# Design review: a minibinder against a Nocardia STAS domain-containing protein

The target is a STAS domain-containing protein from Nocardia.

Target sequence: MSTHFAAYPAGRPADRDGPEHGERVDLSTMPGARIIQFAVSHPRGDVTLIVVAGEIDLCTAPRLRDMLLRAYGSRVSTMVVDLSPVTFFAAAGLTTLIEAQAAAEQAAGRMVLITTVRCVDRVIEITGLSTTFRRVGSLAAALAETATGCEAGV

Starting binder sequence: GEADKSLSLKEIEKQIRKLENLLKEAKNDPEKRRRLKAQLRFFKKLRKFLRSGSKEAEKLIKDFFNASNLEELEKAYEKMKKKGFKFNE

Computed backbone of the complex, before any changes:
Amino acid sequence: MSTHFAAYPAGRPADRDGPEHGERVDLSTMPGARIIQFAVSHPRGDVTLIVVAGEIDLCTAPRLRDMLLRAYGSRVSTMVVDLSPVTFFAAAGLTTLIEAQAAAEQAAGRMVLITTVRCVDRVIEITGLSTTFRRVGSLAAALAETATGCEAGV
Amino acid sequence: GEADKSLSLKEIEKQIRKLENLLKEAKNDPEKRRRLKAQLRFFKKLRKFLRSGSKEAEKLIKDFFNASNLEELEKAYEKMKKKGFKFNE
């Protein structure tokens, strides 16, 4: 309760309860910041799920960066970033994802993106970063990539 | 402003240096090196375009990064391509 996050240490389904499932940024008092929202949960003990809603642009990308980088302070092996509720993703969001990817690798973890939104996929394709990010279409697919506990000789 | 700083040549060069250092540390990890090289290519192409020296290049990159919908993004990229810029080369 030190950071006001509803971080559930283990076993709590990400989509189930109304109890605070993650950081709730108070968007009503911040111009521009009203267009980004996060929900953080732990669908498995070694996985942090961060669901991102709203628009990611130059104004909101710093908030996304701070959220993603803070997540690795908890020694999580896999961070799943679900961009499905994103309504727009500007190229400014890519630099944030690049930084988060680097932080994950420095912590000996990994980052997986759930990308089901055309604008997100298009930006990644245009910039030639298609092979930079591990992308899947669903949370189930993201969890399957880490379900073995010993992924492909990691 | 702050947005101008995030699109500046100086900020791009800072990111390039950071990525080059990470690449040196990843000598024995071919997959990580591939990912870092793609990221380096992204920033190095932006640097090259900005070093072509025109205020137009700076404006086009700003338009690309500040696009607020897919249509604006595509239009901004098409203008960059007409000036000789492509990310995937």

All structures and effects on binding described here are computed predictions, and none has been measured.

## Round 1: F42K/F64T

F42K/F64T probably leaves the binder holding the target far less tightly than the starting design, which is the first template. In that design, F42 on binder helix 2 lies against target T95, I98, T127 and L129, while F64 on helix 3 covers target A91, I126 and T127. With both rings replaced, the binder has no reliable placement on the target. A charged lysine and a small threonine plausibly suit this largely nonpolar surface poorly, though their effects cannot be separated. The template is unchanged.

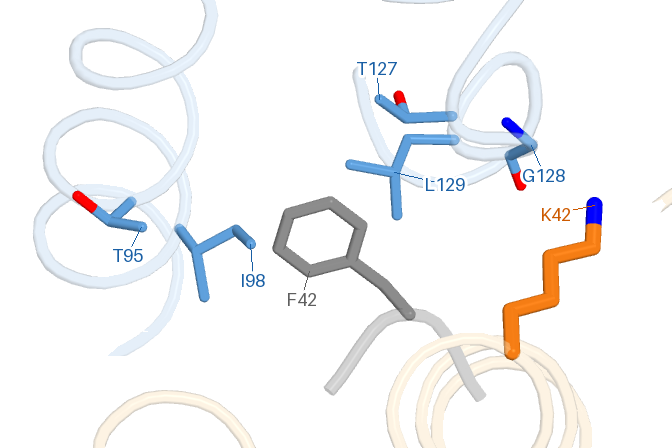
F42K, with the variant laid onto the earlier design's pose, showing the old side chain in gray, the new one in orange and target T95, I98, T127, G128 and L129 in blue. These views use one predicted model apiece and draw its polar contacts as dashes; a bond that most other predictions lack is treated as absent in the text.

## Round 2: L73Q

L73Q is predicted to be favorable for binding. The leucine, on binder helix 4, touches target V123 and I126. Glutamine stays against V123, reaches target F88 and forms a hydrogen bond to the backbone of target A91. Elsewhere, binder Q39 gains a hydrogen bond to target T132, and binder K32 loses contact with target E105. The likely advantage is an amide that reaches the A91 backbone while still packing against its neighbors. L73Q enters the template.

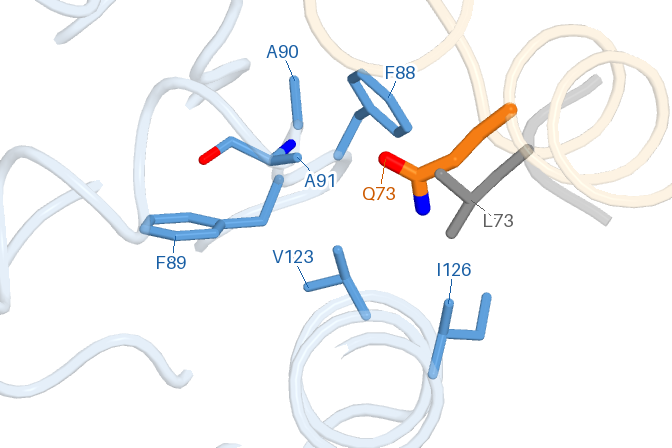
L73Q beside target F88, F89, A90, A91, V123 and I126.

## Round 3: R35K/N69S

When R35K/N69S is introduced, the modelled complex is weaker. R35, on binder helix 2, forms a salt bridge with target E105 and meets target T132 through packing and a backbone hydrogen bond. Lysine keeps the T132 contacts but here lacks the salt bridge. Binder loop residue 69 only grazes target F88, whether it is asparagine or serine. The visible change is at position 35, but this pair alone cannot establish the cause. Neither mutation is kept.

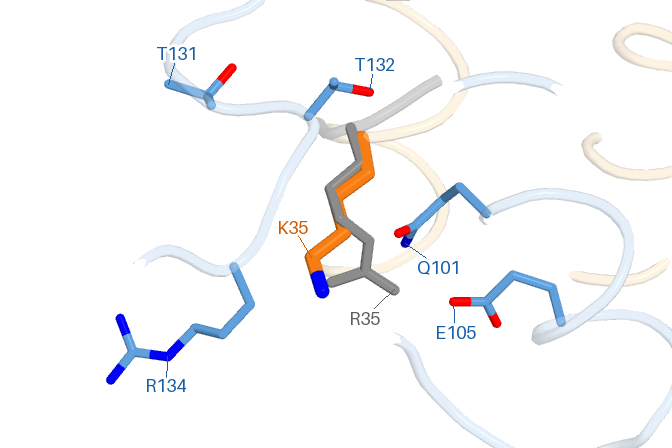
R35K with target Q101, E105, T131, T132 and R134.

## Round 4: S68V/Q73R

Variant S68V/Q73R has lower predicted affinity than the template. Binder loop residue S68 skims target R34, D57 and F88, whereas valine makes a backbone hydrogen bond with target R34. At binder position 73, arginine stays against target V123 but exchanges the F88 packing and A91 bond for hydrogen bonds to the backbone of target F89 and C119. The longer, charged side chain may fit this site less well despite its new bonds, although S68V could also contribute. The template keeps S68 and Q73.

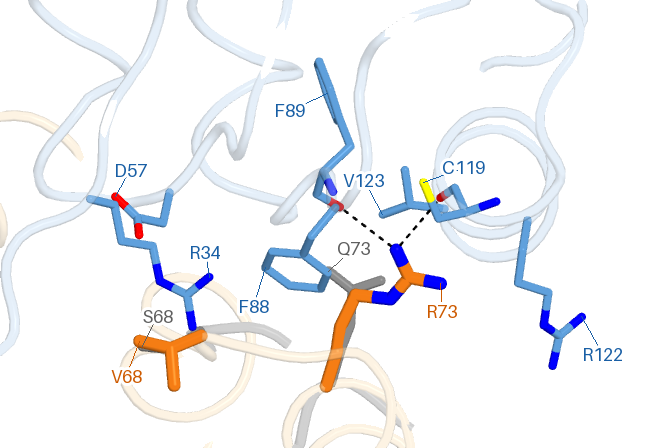
S68V/Q73R among target R34, D57, F88, F89, C119, R122 and V123.

## Round 5: R35K

R35K alone probably leaves the binder less tightly bound. This time lysine retains the salt bridge to target E105 as well as the packing and backbone hydrogen bond with target T132, so the contacts do not explain the loss. Arginine's broad guanidinium group may offer better geometry than lysine's amine. Positive charge alone appears insufficient, and R35 stays.

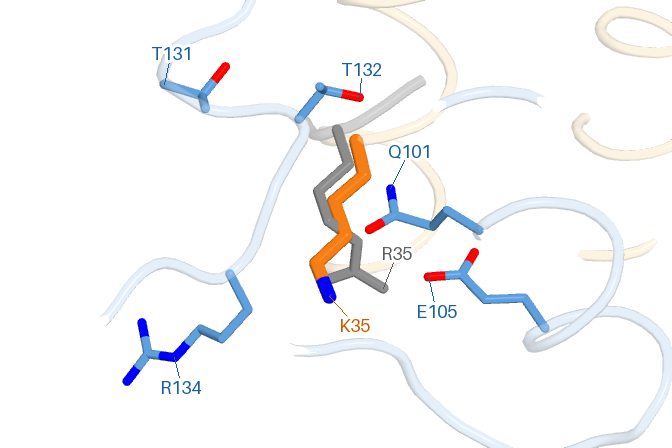
R35K near target Q101, E105, T131, T132 and R134.

## Round 6: Y77F

Y77F is computed to be unfavorable for binding. Either ring, projecting from binder helix 4, rests on target I126. The only chemical difference is the tyrosine hydroxyl, which has no evident partner on the target, so the reason for the preference is unclear. The template retains Y77.

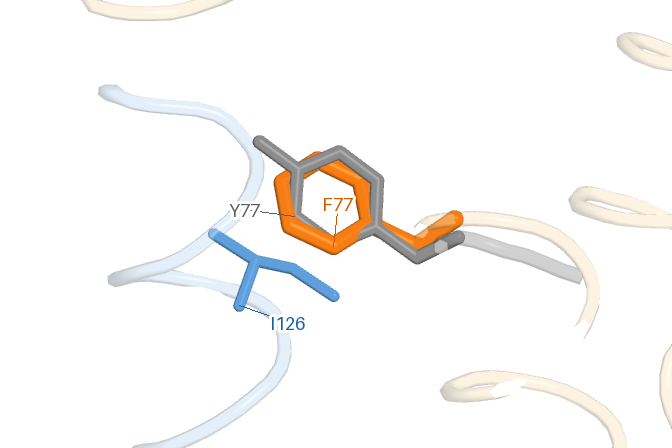
Y77F next to target I126.

## Round 7: R41Y/F65H

With R41Y/F65H introduced, the predicted complex is much weaker. R41, on binder helix 2, brushes target G128, and tyrosine finds no lasting contact there. On helix 3, H65 sits against target A91 and A92 just as F65 does, and binder Q73 gains a hydrogen bond to the backbone of target F89. These modest changes hardly account for so large a drop. A polar imidazole may be a poor cover for the alanines, but R41Y may share responsibility. Both mutations are dropped.

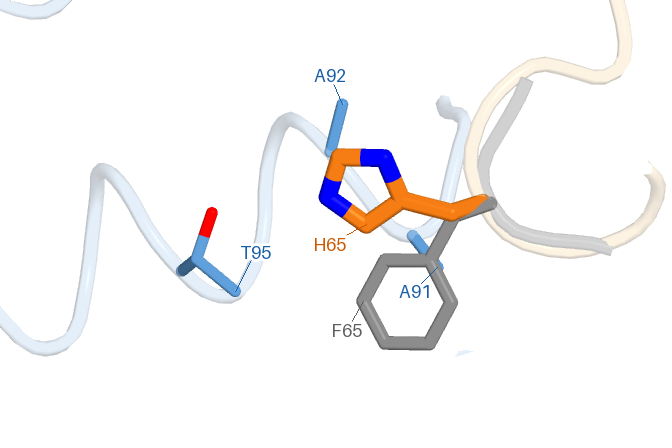
F65H with target A91, A92 and T95.

## Round 8: R34K/F87N

The expected affinity of variant R34K/F87N is far below the template's. Binder residue 34, on helix 2, contacts target T131 as either arginine or lysine. F87, in the binder's C-terminal loop, lies over target I126 and T127; asparagine replaces that packing with hydrogen bonds to the backbone of target E125 and I126. Those bonds may not repay the loss of a ring on nonpolar surface, though an effect of R34K cannot be excluded. The template stands.

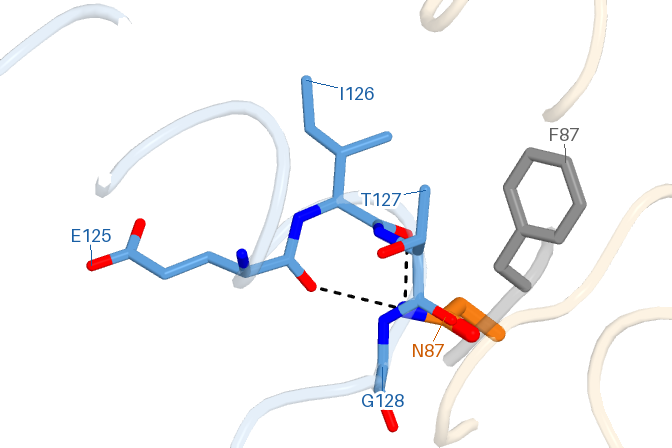
F87N beside target E125, I126, T127 and G128.

## Round 9: A38T/F87L

A38T/F87L probably loosens binding a great deal. A38, on binder helix 2, is only just within reach of target G128, L129, T131 and T132, and threonine settles against T132. Leucine at binder position 87 keeps target T127 but loses I126. Binder L22, K32 and Q73 gain contacts with target A102, E105 and A90, respectively, without rescuing the design. Reduced coverage of I126 is a plausible cost, but this round cannot apportion the effect. Neither mutation carries forward.

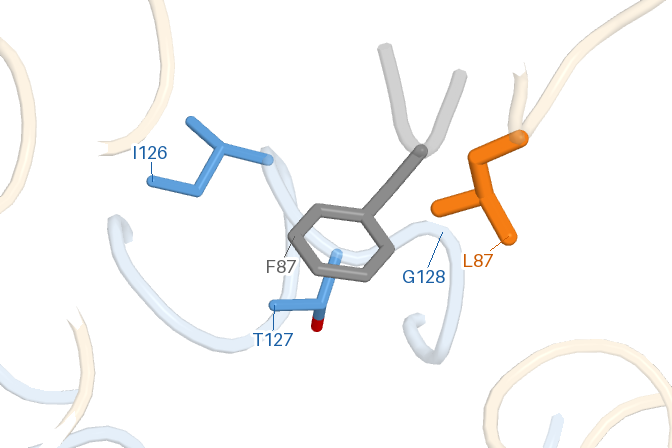
F87L with target I126, T127 and G128.

## Round 10: R35Q/F42V

R35Q/F42V is predicted to be strongly unfavorable for binding. Binder Q35 still touches target T132 but lacks arginine's backbone hydrogen bond there and its salt bridge to target E105. Where the template's F42 spans target T95, T127 and L129, valine reaches only L129. Binder Q39 also loses its hydrogen bond to T132. Helix 2 thus gives up polar and nonpolar contacts together, which likely explains the size of the drop. The pair is discarded.

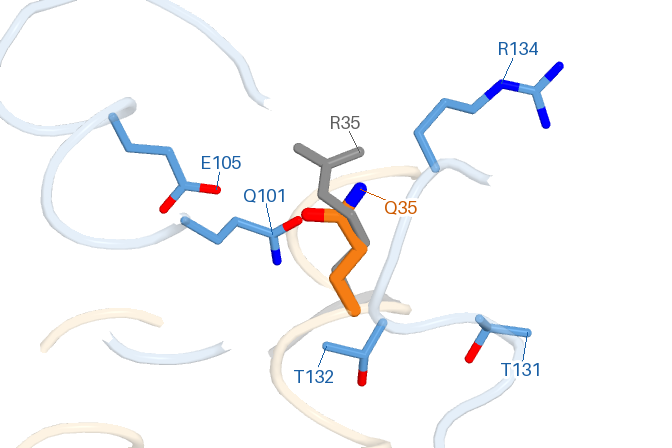
R35Q among target Q101, E105, T131, T132 and R134.

## Round 11: N69S/L70Q

When N69S/L70Q is introduced, the computed complex is tighter. Local contacts change little: binder residue 69 still grazes target F88, and residue 70 on helix 4 leans on that ring as either leucine or glutamine. Nearby, binder Q73 gains a hydrogen bond to the backbone of target F89. The pair may help seat helix 4, although the same bond appears in the unsuccessful round 7 and is no guarantee of improvement. Both mutations enter the template, with neither credited separately.

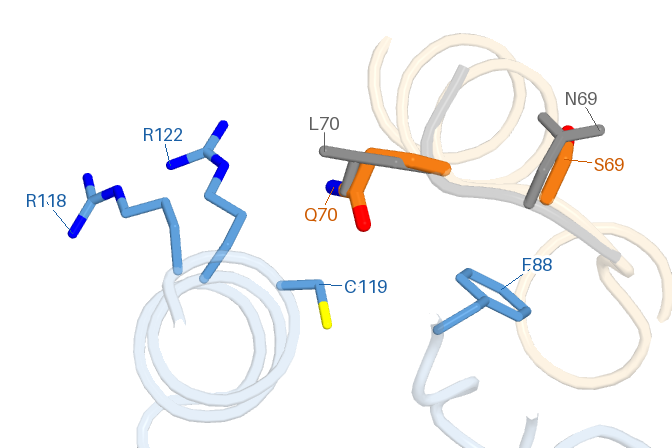
N69S/L70Q near target F88, R118, C119 and R122.

## Round 12: F87L

Variant F87L shows lower modelled affinity than the updated template. As in round 9, leucine contacts target T127 but not I126. Binder N88 picks up contact with I126 and loses its hydrogen bond to the backbone of target G128. With the mutation isolated, it is more reasonable to infer that this site prefers a ring broad enough to span I126 and T127. F87 remains.

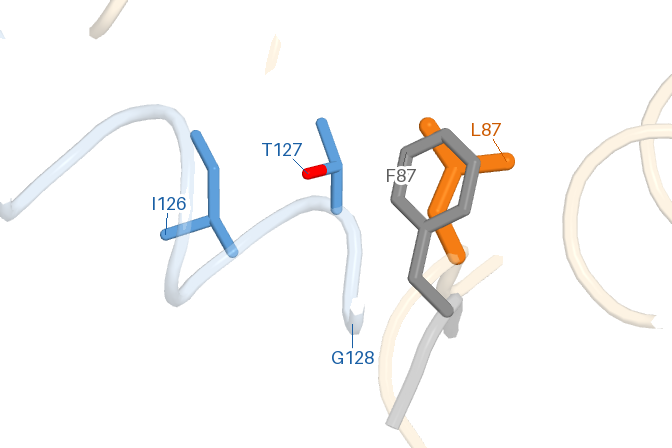
F87L alongside target I126, T127 and G128.

## Round 13: S69A/F87N

S69A/F87N probably leaves the binder gripping the target less tightly. Alanine at binder position 69 has the same marginal contact with target F88 as serine. Binder N87 makes no persistent target contact, and its neighbor N88 loses hydrogen bonds to the backbone of target E125 and G128. This fits a role for F87 in anchoring the binder's tail, although S69A is not tested separately. The template is unchanged.

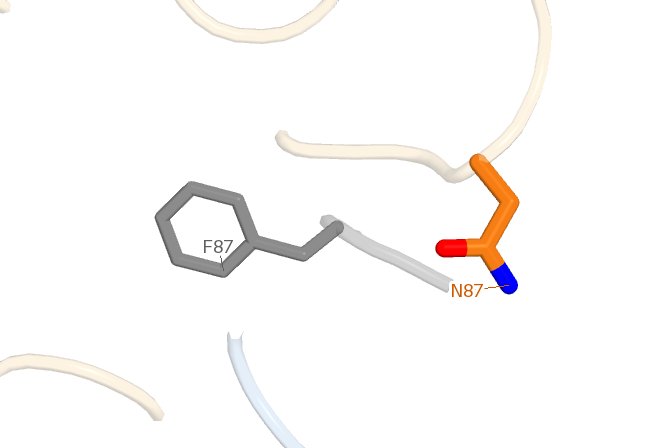
F87N, with the old binder laid onto the new pose and no target residue close enough to be drawn.

## Round 14: F42R

F42R is expected to be highly unfavorable for binding. In the template, F42 rests on target T127 and L129; with arginine, no dependable bound arrangement emerges. This single mutation shows how sensitive the prediction is to position 42. Together with the lysine and valine variants of rounds 1 and 10, it suggests that the site needs both bulk and nonpolar character. F42 is retained.

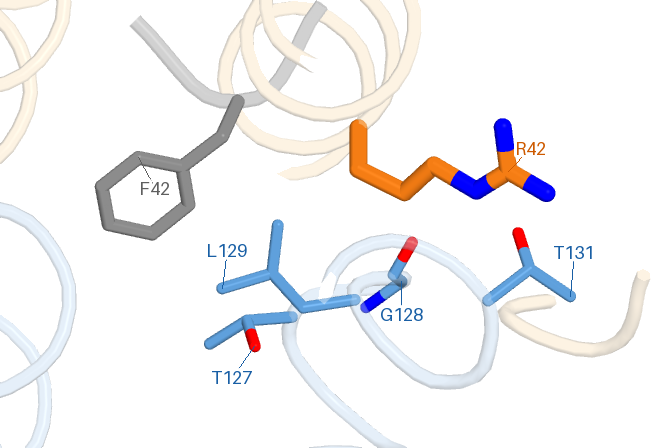
F42R with target T127, G128, L129 and T131.

## Round 15: L22R/A38L

Introducing L22R/A38L makes the predicted complex tighter. L22, on binder helix 1, has no stable target contact in the template, whereas arginine lies against target A102 and forms a salt bridge with E105. On helix 2, A38 contacts target T132, and the larger leucine extends to T131 as well.

Binder Q15 and R34 gain hydrogen bonds to target E99 and T131, respectively, and binder F43 meets target I98, while binder N88 loses its bond to the target G128 backbone. Better charge pairing and fuller packing may both help, but neither mutation is isolated. The pair joins the template.

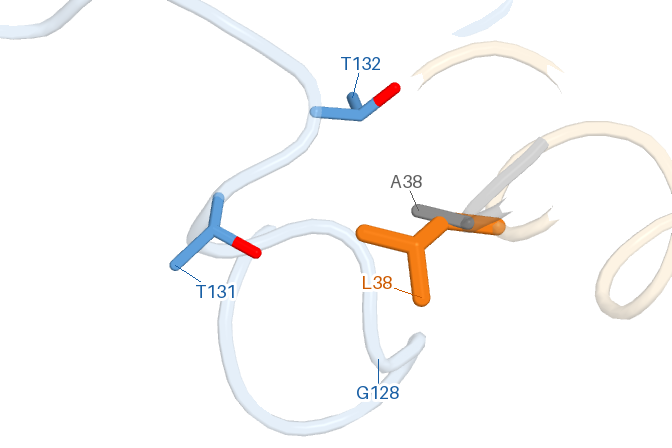
A38L beside target G128, T131 and T132.

## Round 16: Q73F

Variant Q73F falls below the template in computed affinity. Binder Q73 sits against target F88 and A90 and hydrogen-bonds to the backbone of F89 and A91. Phenylalanine contacts target F88, V123 and I126, but its ring cannot make those bonds, and binder Q70 loses touch with F88. As in round 2, a well-placed amide seems worth more here than nonpolar bulk. Q73 stays.

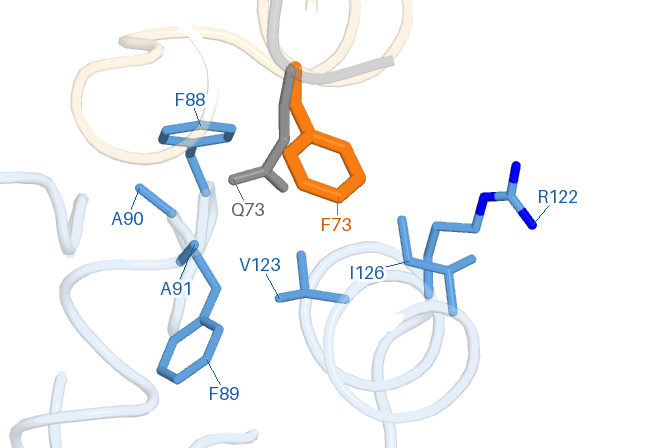
Q73F among target F88, F89, A90, A91, R122, V123 and I126.

## Round 17: D4M/F65V

D4M/F65V probably weakens the binder's hold. Residue 4, in the binder's N-terminal loop, only skims target L58 as either aspartate or methionine. On helix 3, F65 covers target A91, whereas valine touches A92 instead. A preference for a large nonpolar ring would fit both this result and round 7, though each includes a second mutation. The pair is not adopted.

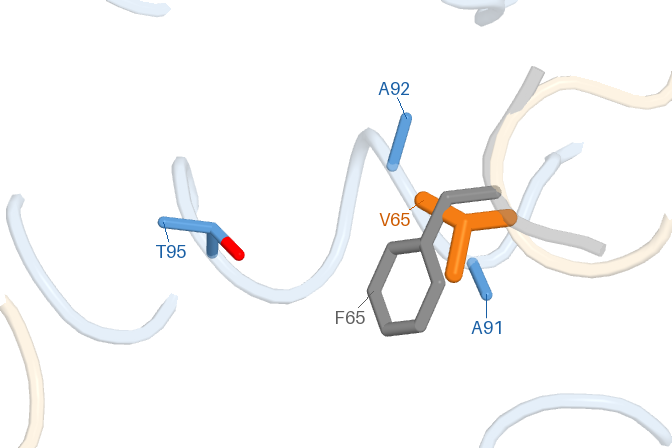
F65V near target A91, A92 and T95.

## The resulting design

The best design is the template from round 15. It carries L22R/A38L/N69S/L70Q/L73Q and is predicted to bind far better than the starting design, with a confidently modelled interface.

Final binder sequence: GEADKSLSLKEIEKQIRKLENRLKEAKNDPEKRRRLKLQLRFFKKLRKFLRSGSKEAEKLIKDFFNASSQEEQEKAYEKMKKKGFKFNE

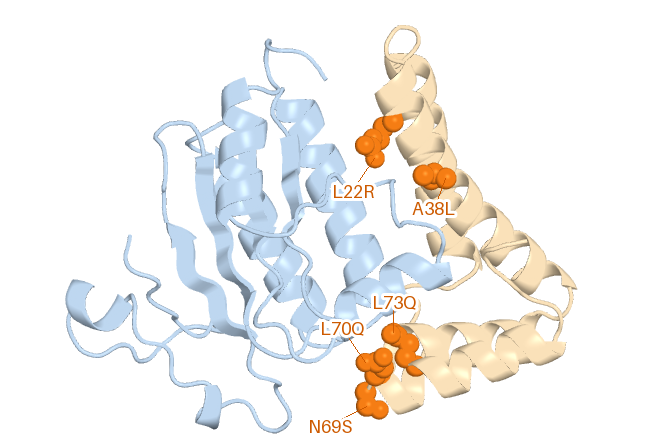
The whole final complex, with the target in pale blue, the binder in pale orange and the side chains that differ from the start as orange spheres.

## What this target wants from a binder

The predictions favor aromatic side chains over the target's largely nonpolar surface. Binder F42 on target T127 and L129, F87 on I126 and T127, and Y77 on I126 are each supported by a single mutation. Binder F64 and F65, around target A91, also look worth preserving, on the weaker evidence of paired mutations.

Polar contacts are favored at particular sites. Glutamine is the preferred residue tested at binder position 73, where it bonds to the backbone of target F89 and A91. Arginine is preferred at position 35, facing target E105 and T132. Binder R22 with L38, reaching target E105 and T131/T132, is favored as a pair, as is S69 with Q70 beside target F88.

The predictions argue against charge at binder position 42, smaller side chains at 87 and nonpolar residues at 73. They also disfavor the conservative R35K and Y77F, so a mutation that preserves the visible contacts should not be assumed harmless.